The surface this nanobody covers is made of helices and neighbouring loops, where hydrophobic side chains lie among polar and charged ones. It belongs to a muconolactone isomerase domain-containing protein from unclassified Chloroflexota. Every structure and outcome here comes from computation, and no affinity has been measured.

The target sequence, possibly one domain of the protein: MQFLVLTKAGTTNLPPQVMLQLVRQTFEMVLEKREPRIKQAFSFAGERAGAFIIEAGSAEELSDIVSNLPFSGVVDVSIHALTTTEQALKTIKNAEQRVAQMAPAMGR

The starting nanobody: QVQLQESGGGLVQPGGSLRLSCAASGDVSSIFQMGWYRQSPGKQRELVATIIDNGKTNHVYSVKGRFTISRENAKNAWYLQMNSLKPEDTGVYYCHALLSTGAESWGQGTQVTVSS

Backbone model:
């Protein structure tokens, strides 16, 4: 399963110097491929935020990956489970079929 | 300031175990995070594991389940228990302290060699 994990600078009582070093440790870990389940990583240009594409077999595995990042305690995290556009199309086609079954009875 | 001294490295066969120790002296109450890094010849020093002042640990994927970082507060000592060692684990292992001020300290390194 793929997940989009968004991170942004959070609220913390840690000094900025400590926070920056935790962020550096995390970026180095990711760039050096020391967590191979992180498939892609991006920094937002002009924002203190980033995104990861992570492959995990469950929400529990995903939580373990994210909590094991050095900066997990100093960033706010939002997690979005992903599906494919192909699967989304199937969902839309099923909805169209249900609506079409209603529409013929209404006026034709 | 904090001074760090590693010990416990050596030569071991694949599948074997070692326990690295890091003794800290000086302003040890200011340590926020202790870490173990390793460096193979010609490569960059890489993070292996960390432990922060609340006891939370992090381990890189390649060592998760095999290595365990821990601390013994009474002795101002931190450990890396290394089990199921592989040739890829060969390198110089460094103890690292990140102080609450943002200052860092490094030990001198201890050699770990895993070969048959």
């Amino acid at each position: 399963m793929q997940f989009l994990v968004l991170t942004k600078a959070g609220t913390t009582n840690l000094p900025p110097q400590v926070m920056l070093q935790l962020v550096r440790q995390t970026f180095e870990m990711v760039l050096e491929k020391r967590e191979p389940r992180i498939k892609q990583a991006f920094s937002f240009a002009g924002e203190r935020a980033g995104a990861f594409i992570i492959e995990a077999g469950s929400a529990e595995e995903l939580s373990d990956i994210v909590s094991n990042l050095p900066f997990s305690g100093v960033v706010d995290v939002s997690i979005h489970a992903l599906t494919t556009t192909e699967q989304a199309l199937k969902t839309i086609k099923n909805a169209e079929q249900r609506v079409a079954q209603m529409a013929p009875a209404m006026g034709r | 300031q904090v001074q760090l001294q590693e010990s416990g490295g050596g030569l071991v066969q694949p599948g074997g175990s070692l326990r690295l120790s890091c003794a800290a002296s000086g302003d040890v109450s200011s340590i926020f995070q202790m870490g173990w890094y390793r460096q193979s010849p010609g490569k960059q020093r890489e993070l292996v594991a960390t432990i922060i002042d609340n006891g939370k640990t992090n381990h890189v994927y390649s060592v998760k389940g095999r290595f365990t970082i821990s601390r013994e507060n009474a002795k101002n000592a931190w450990y890396l228990q290394m089990n199921s060692l592989k040739p890829e684990d060969t390198g110089v292992y460094y103890c690292h302290a990140l102080l609450s001020t943002g200052a860092e300290s490094w030990g001198q390194g201890t050699q770990v060699t895993v070969s048959s």

Numbering runs sequentially along each chain, without an antibody scheme. Each design makes one replacement in the template, the best design so far.

## An acid at 98

The binder's Leu98, in CDR3, rests against Gln21 on a target helix. What does Leu98→Glu do?

The design is predicted to bind far more weakly, and it has no reliable placement on the target. A carboxylate is costly to take out of water, which may make it a poor substitute for leucine's hydrocarbon surface.

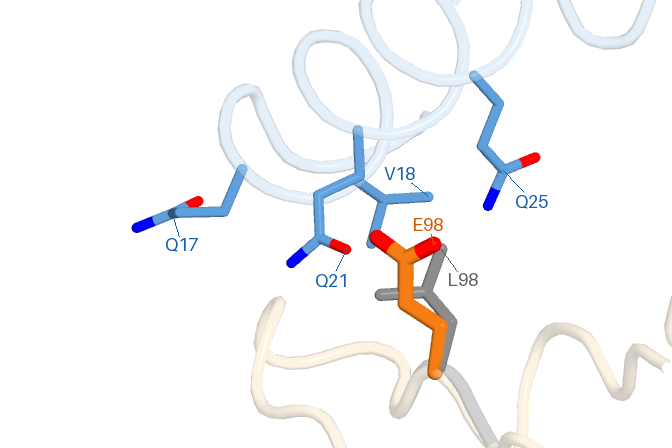
Leu98→Glu laid onto the earlier pose near target Gln21 and Gln25, with the old side chain gray, the new one orange and the target's residues blue. In every panel, a dashed line is a polar contact in that particular model; some don't hold up in repeat predictions, and the text doesn't count them.

## Tryptophan at 104

Also in CDR3, the binder's Glu104 lies against the target's Gln21 and forms a salt bridge with its Arg24. How does Glu104→Trp fare?

It comes out far behind in the prediction. With the pose uncertain, no new contacts can be assigned. The charge pair is necessarily gone, and the large indole may be hard to fit beside the helix.

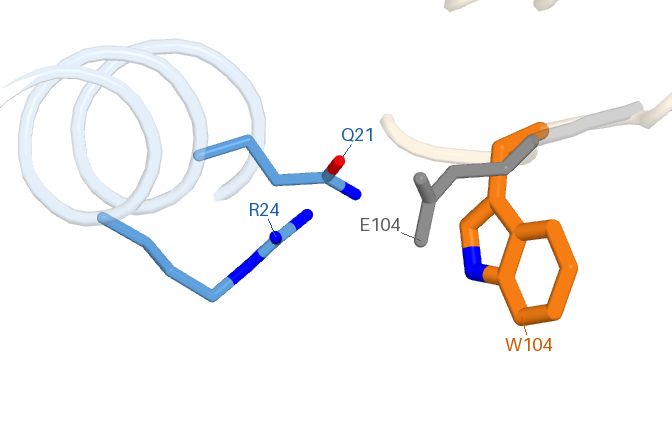
Glu104→Trp laid onto the earlier pose, with target Gln21 and Arg24.

## A ring at 98

Leu98→Phe keeps the binder's side chain hydrophobic where it meets the target's Gln21. Does an aromatic ring serve as leucine does?

Predicted affinity is much lower, and no dependable complex emerges. Since both an acid and a hydrophobic ring lose here, leucine's size and branched shape probably matter along with its lack of charge.

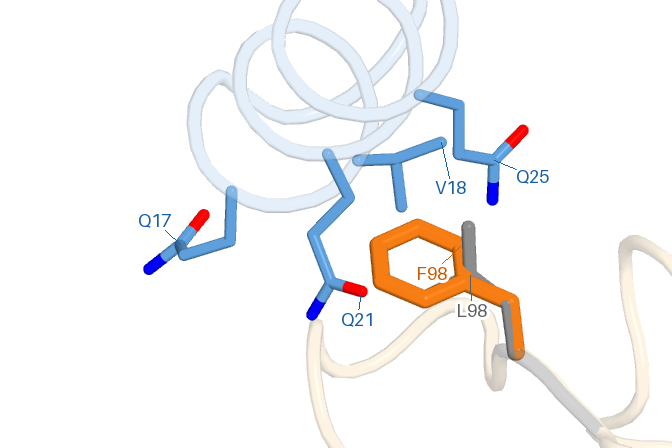
Leu98→Phe laid onto the earlier pose, with target Gln17, Val18, Gln21 and Gln25.

## Threonine at 33

In CDR1, the binder's Gln33 makes a hydrogen bond to the target's Gln25. Can Gln33→Thr, another polar residue, do the same job?

This design is expected to be a much weaker binder, with no settled position on the target. Threonine can form hydrogen bonds, but its hydroxyl sits close to the backbone and plausibly falls short of the partner that glutamine reaches.

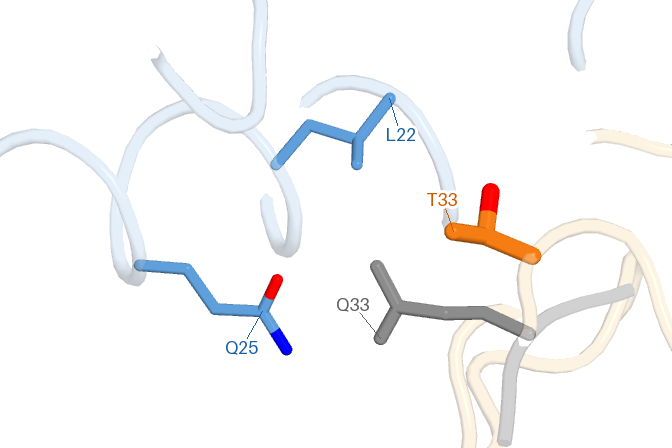
Gln33→Thr, with target Leu22 and Gln25.

## Isoleucine at 102

The binder's Gly102, in CDR3, hydrogen bonds through its backbone to the target's Gln21. What happens when Gly102→Ile adds a side chain?

The design falls far behind in the prediction, and its binding mode is unresolved. Isoleucine branches right next to the backbone, so it may restrict a loop shape that glycine adopts easily.

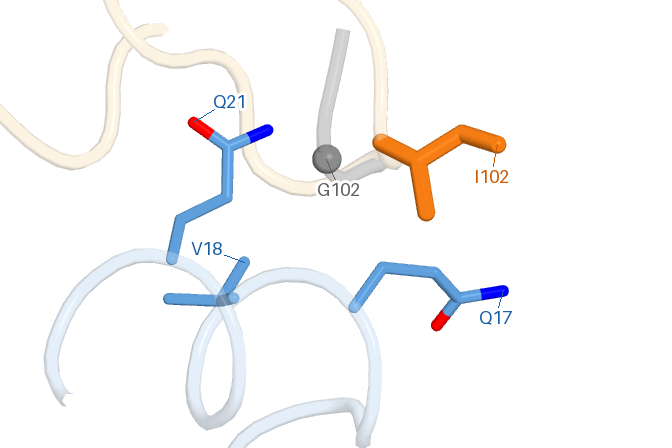
Gly102→Ile laid onto the earlier pose, with target Gln17, Val18 and Gln21.

## Leucine at 102

Gly102→Leu moves the branch one carbon farther from the binder backbone that bonds to the target's Gln21. Does that matter?

Predicted binding is again far weaker than the template's, without a trustworthy pose. The position of the branch therefore seems an insufficient explanation; bulk or the loss of glycine's flexibility could account for both results.

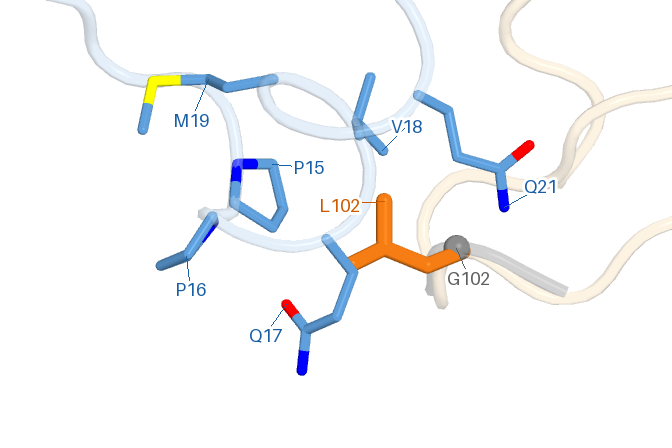
Gly102→Leu laid onto the earlier pose, with target residues including Pro15, Gln17, Val18 and Gln21.

## Serine at 102

What about a small polar side chain, Gly102→Ser, at the same backbone contact with the target's Gln21?

Even this gives a much lower predicted affinity and leaves the placement in doubt. Three different side chains now share an outcome, suggesting that the loop needs either glycine's backbone angles or the space it leaves empty.

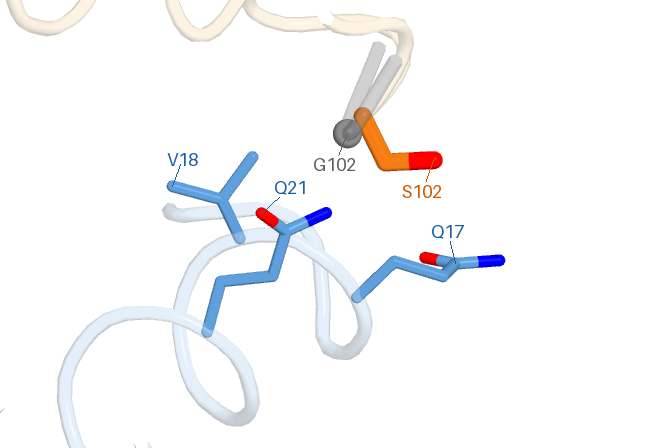
Gly102→Ser, with target Gln17, Val18 and Gln21.

## Phenylalanine at 52

The binder's Ile52, in CDR2, has no consistent contact with the target. What follows from Ile52→Phe?

The design is predicted to bind more tightly and becomes the template. Phe52 settles against Leu22 on a target helix. The longer side chain apparently spans a gap that isoleucine leaves open, shielding hydrophobic surface on both partners from water.

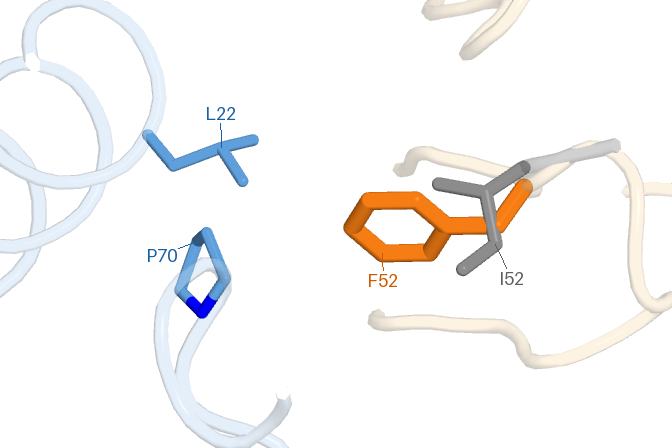
Ile52→Phe, with target Leu22 and Pro70.

## Valine at 52

The template's Phe52 now touches the target's Leu22. How does Phe52→Val, still hydrophobic but smaller, compare?

It is expected to be a weaker binder, so Phe52 stays. Like isoleucine, valine makes no lasting contact with the target. All three residues are hydrophobic, which points to reach as phenylalanine's advantage.

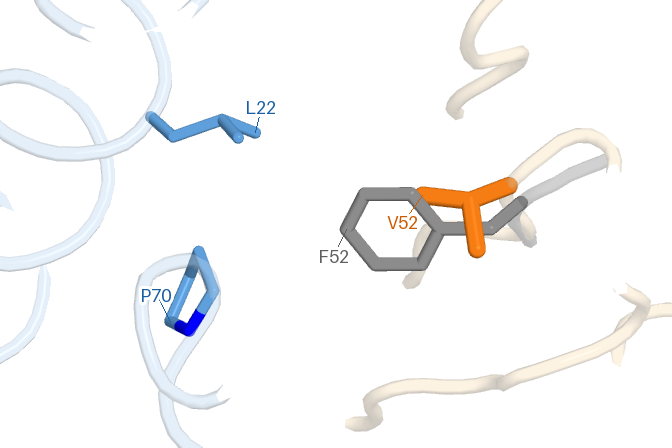
Phe52→Val, with target Leu22 and Pro70.

## Threonine at 104

The binder's Glu104 still lies on the target's Gln21 and pairs with its Arg24. Where does the short, neutral replacement Glu104→Thr leave the design?

It comes out ahead in the prediction, and Thr104 joins Phe52 in the template. Threonine keeps the contact with Gln21, while the salt bridge disappears, as does the backbone hydrogen bond from the binder's Gly102 to Gln21. These contacts do not explain the gain. An exposed salt bridge can be worth little in water, and the earlier loss with tryptophan may owe more to bulk than to the missing charge.

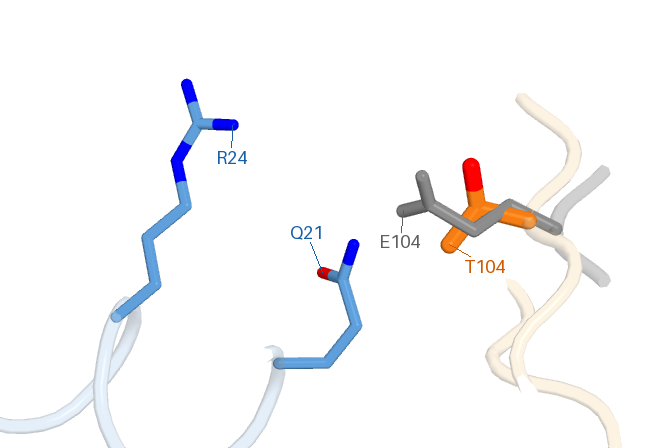
Glu104→Thr, with target Gln21 and Arg24.

## Isoleucine at 58

In CDR2, the template's Asn58 touches the target's Asn68 and hydrogen bonds to the target backbone at Asn68 and Leu69. What comes of Asn58→Ile, whose side chain cannot make such bonds?

Predicted affinity is higher, and Ile58 is carried forward. It lies against the target's Asn68 and Pro70, and the binder's Phe32 gains a contact with the target's Leu22. Covering the nonpolar proline ring probably repays the lost hydrogen bonds, which asparagine could equally make with water.

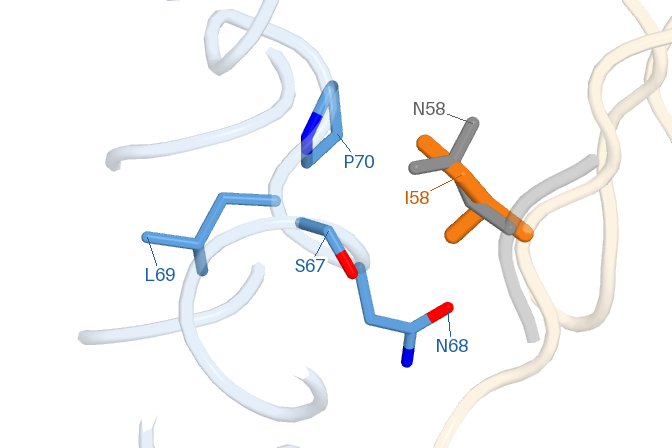
Asn58→Ile, with target Ser67, Asn68, Leu69 and Pro70.

## Proline at 59

Next door, the binder's His59 uses its backbone to hydrogen bond with the target's Asn68. What is the effect of His59→Pro?

The design is predicted to bind much more weakly. Pro59 touches Asn68 without the hydrogen bond, and the binder's framework residues Leu47 and Tyr61 lose their backbone bonds to the target's Arg34. Proline has no amide hydrogen and constrains the chain, so it likely disturbs the alignment of this whole region.

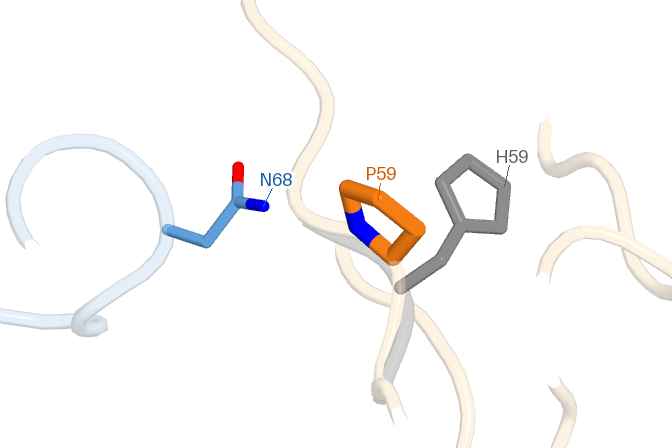
His59→Pro, with target Asn68.

## Leucine at 96

The binder's His96, in CDR3, only grazes the target's Gln25. How much difference can His96→Leu make?

A large one: the design lands far behind in the prediction, with no clear pose. So faint a contact does not account for that. Histidine may instead support the conformation of CDR3 or neighbouring binder side chains.

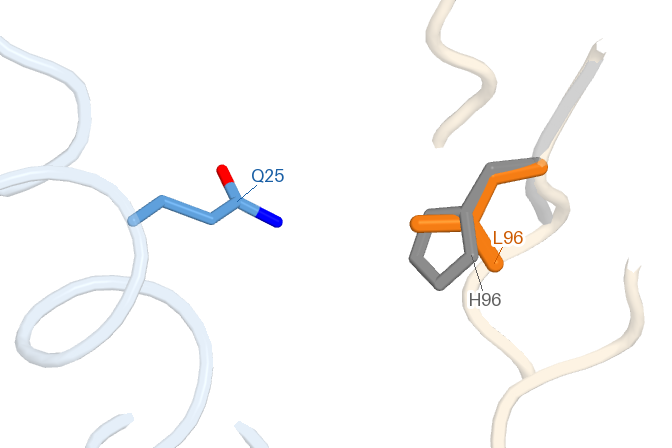
His96→Leu laid onto the earlier pose, with target Gln25.

## Threonine at 100

The binder's Ser100, in CDR3, brushes the target's Pro15 and Val18. Does the added methyl group of Ser100→Thr register?

Predicted affinity is about the same, and the template keeps serine. Thr100 skims the same residues just as lightly, so the methyl probably buries little extra surface.

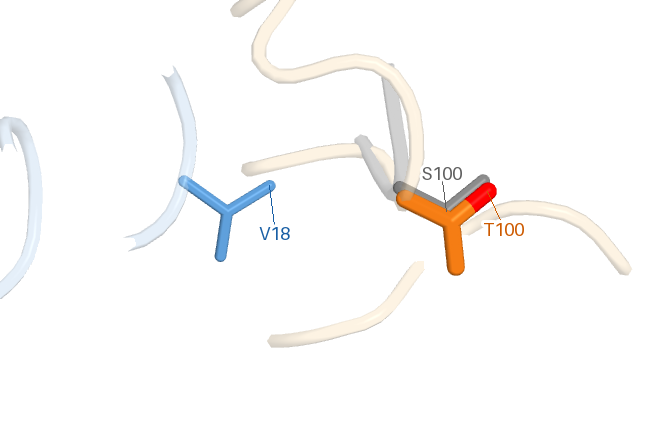
Ser100→Thr, with target Val18.

## Tyrosine at 32

In CDR1, the binder's Phe32 nestles against the target's hydrophobic Leu14, Val18 and Leu22. What does the hydroxyl of Phe32→Tyr change?

The two designs come out roughly level in the prediction, and Phe32 remains. Tyr32 meets the same residues. The shared ring seems to do the work, with the hydroxyl tolerated but adding nothing evident.

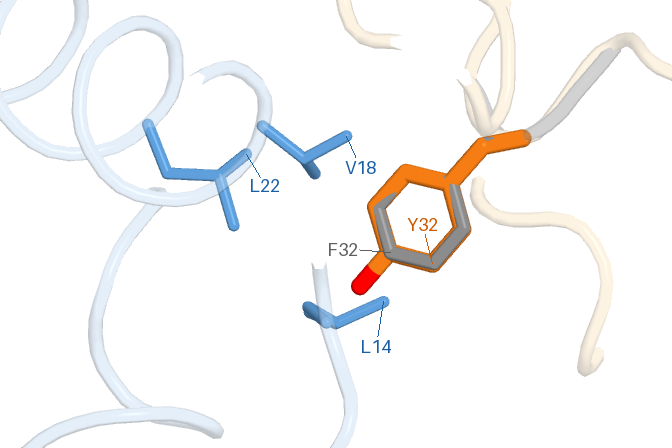
Phe32→Tyr, with target Leu14, Val18 and Leu22.

## Serine at 102 in the current template

The binder's Gly102 no longer hydrogen bonds to the target's Gln21, and it makes only glancing contact with that residue, Gln17 and Val18. How does Gly102→Ser fare in this setting?

It is expected to be a far weaker binder, and once more its placement is unreliable. Serine loses whether or not the template has that hydrogen bond, which strengthens the inference that glycine matters for loop shape or clearance.

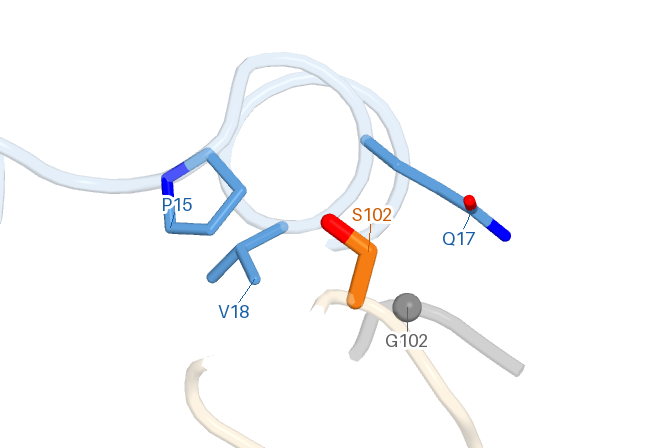
Gly102→Ser, with target Pro15, Gln17 and Val18.

## What this target wants

The best design carries Ile52→Phe, Asn58→Ile and Glu104→Thr. It is predicted to bind far more tightly than the starting nanobody, with a confidently modelled interface.

Its sequence: QVQLQESGGGLVQPGGSLRLSCAASGDVSSIFQMGWYRQSPGKQRELVATIFDNGKTIHVYSVKGRFTISRENAKNAWYLQMNSLKPEDTGVYYCHALLSTGATSWGQGTQVTVSS

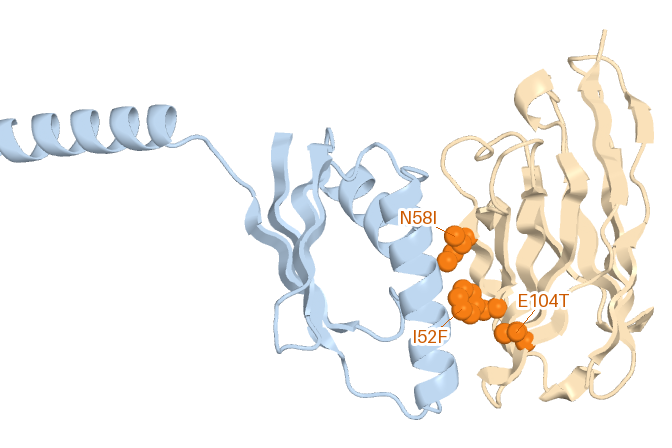
The whole final complex, with the target pale blue, the binder pale orange and the side chains that differ from the start as orange spheres.

The predictions favor covering the target's hydrophobic patches with side chains long enough to reach them. That means phenylalanine or tyrosine at binder position 32 against Leu14, Val18 and Leu22, phenylalanine at 52 against Leu22, and isoleucine at 58 against Asn68 and Pro70. Beside the target's Gln21, they favor leucine at 98 and a compact threonine at 104, with no need for a salt bridge to Arg24.

Polar contacts hold the rest of the modelled interface. The binder's Gln33 reaches the target's Gln25, and the backbone of binder His59 bonds to target Asn68. The binder's Lys56 bonds to the target's Ser67 and Ser72, while its framework residues Glu46, Leu47, Val60 and Tyr61 gather around the target's Arg34, though none of these five is varied here.

On the binder, the predictions argue against shortening Gln33 or Phe52, putting proline at 59, placing an acid or a ring at 98, and using tryptophan at 104. They also favor keeping His96 and Gly102, even though both make only slight contact with the target.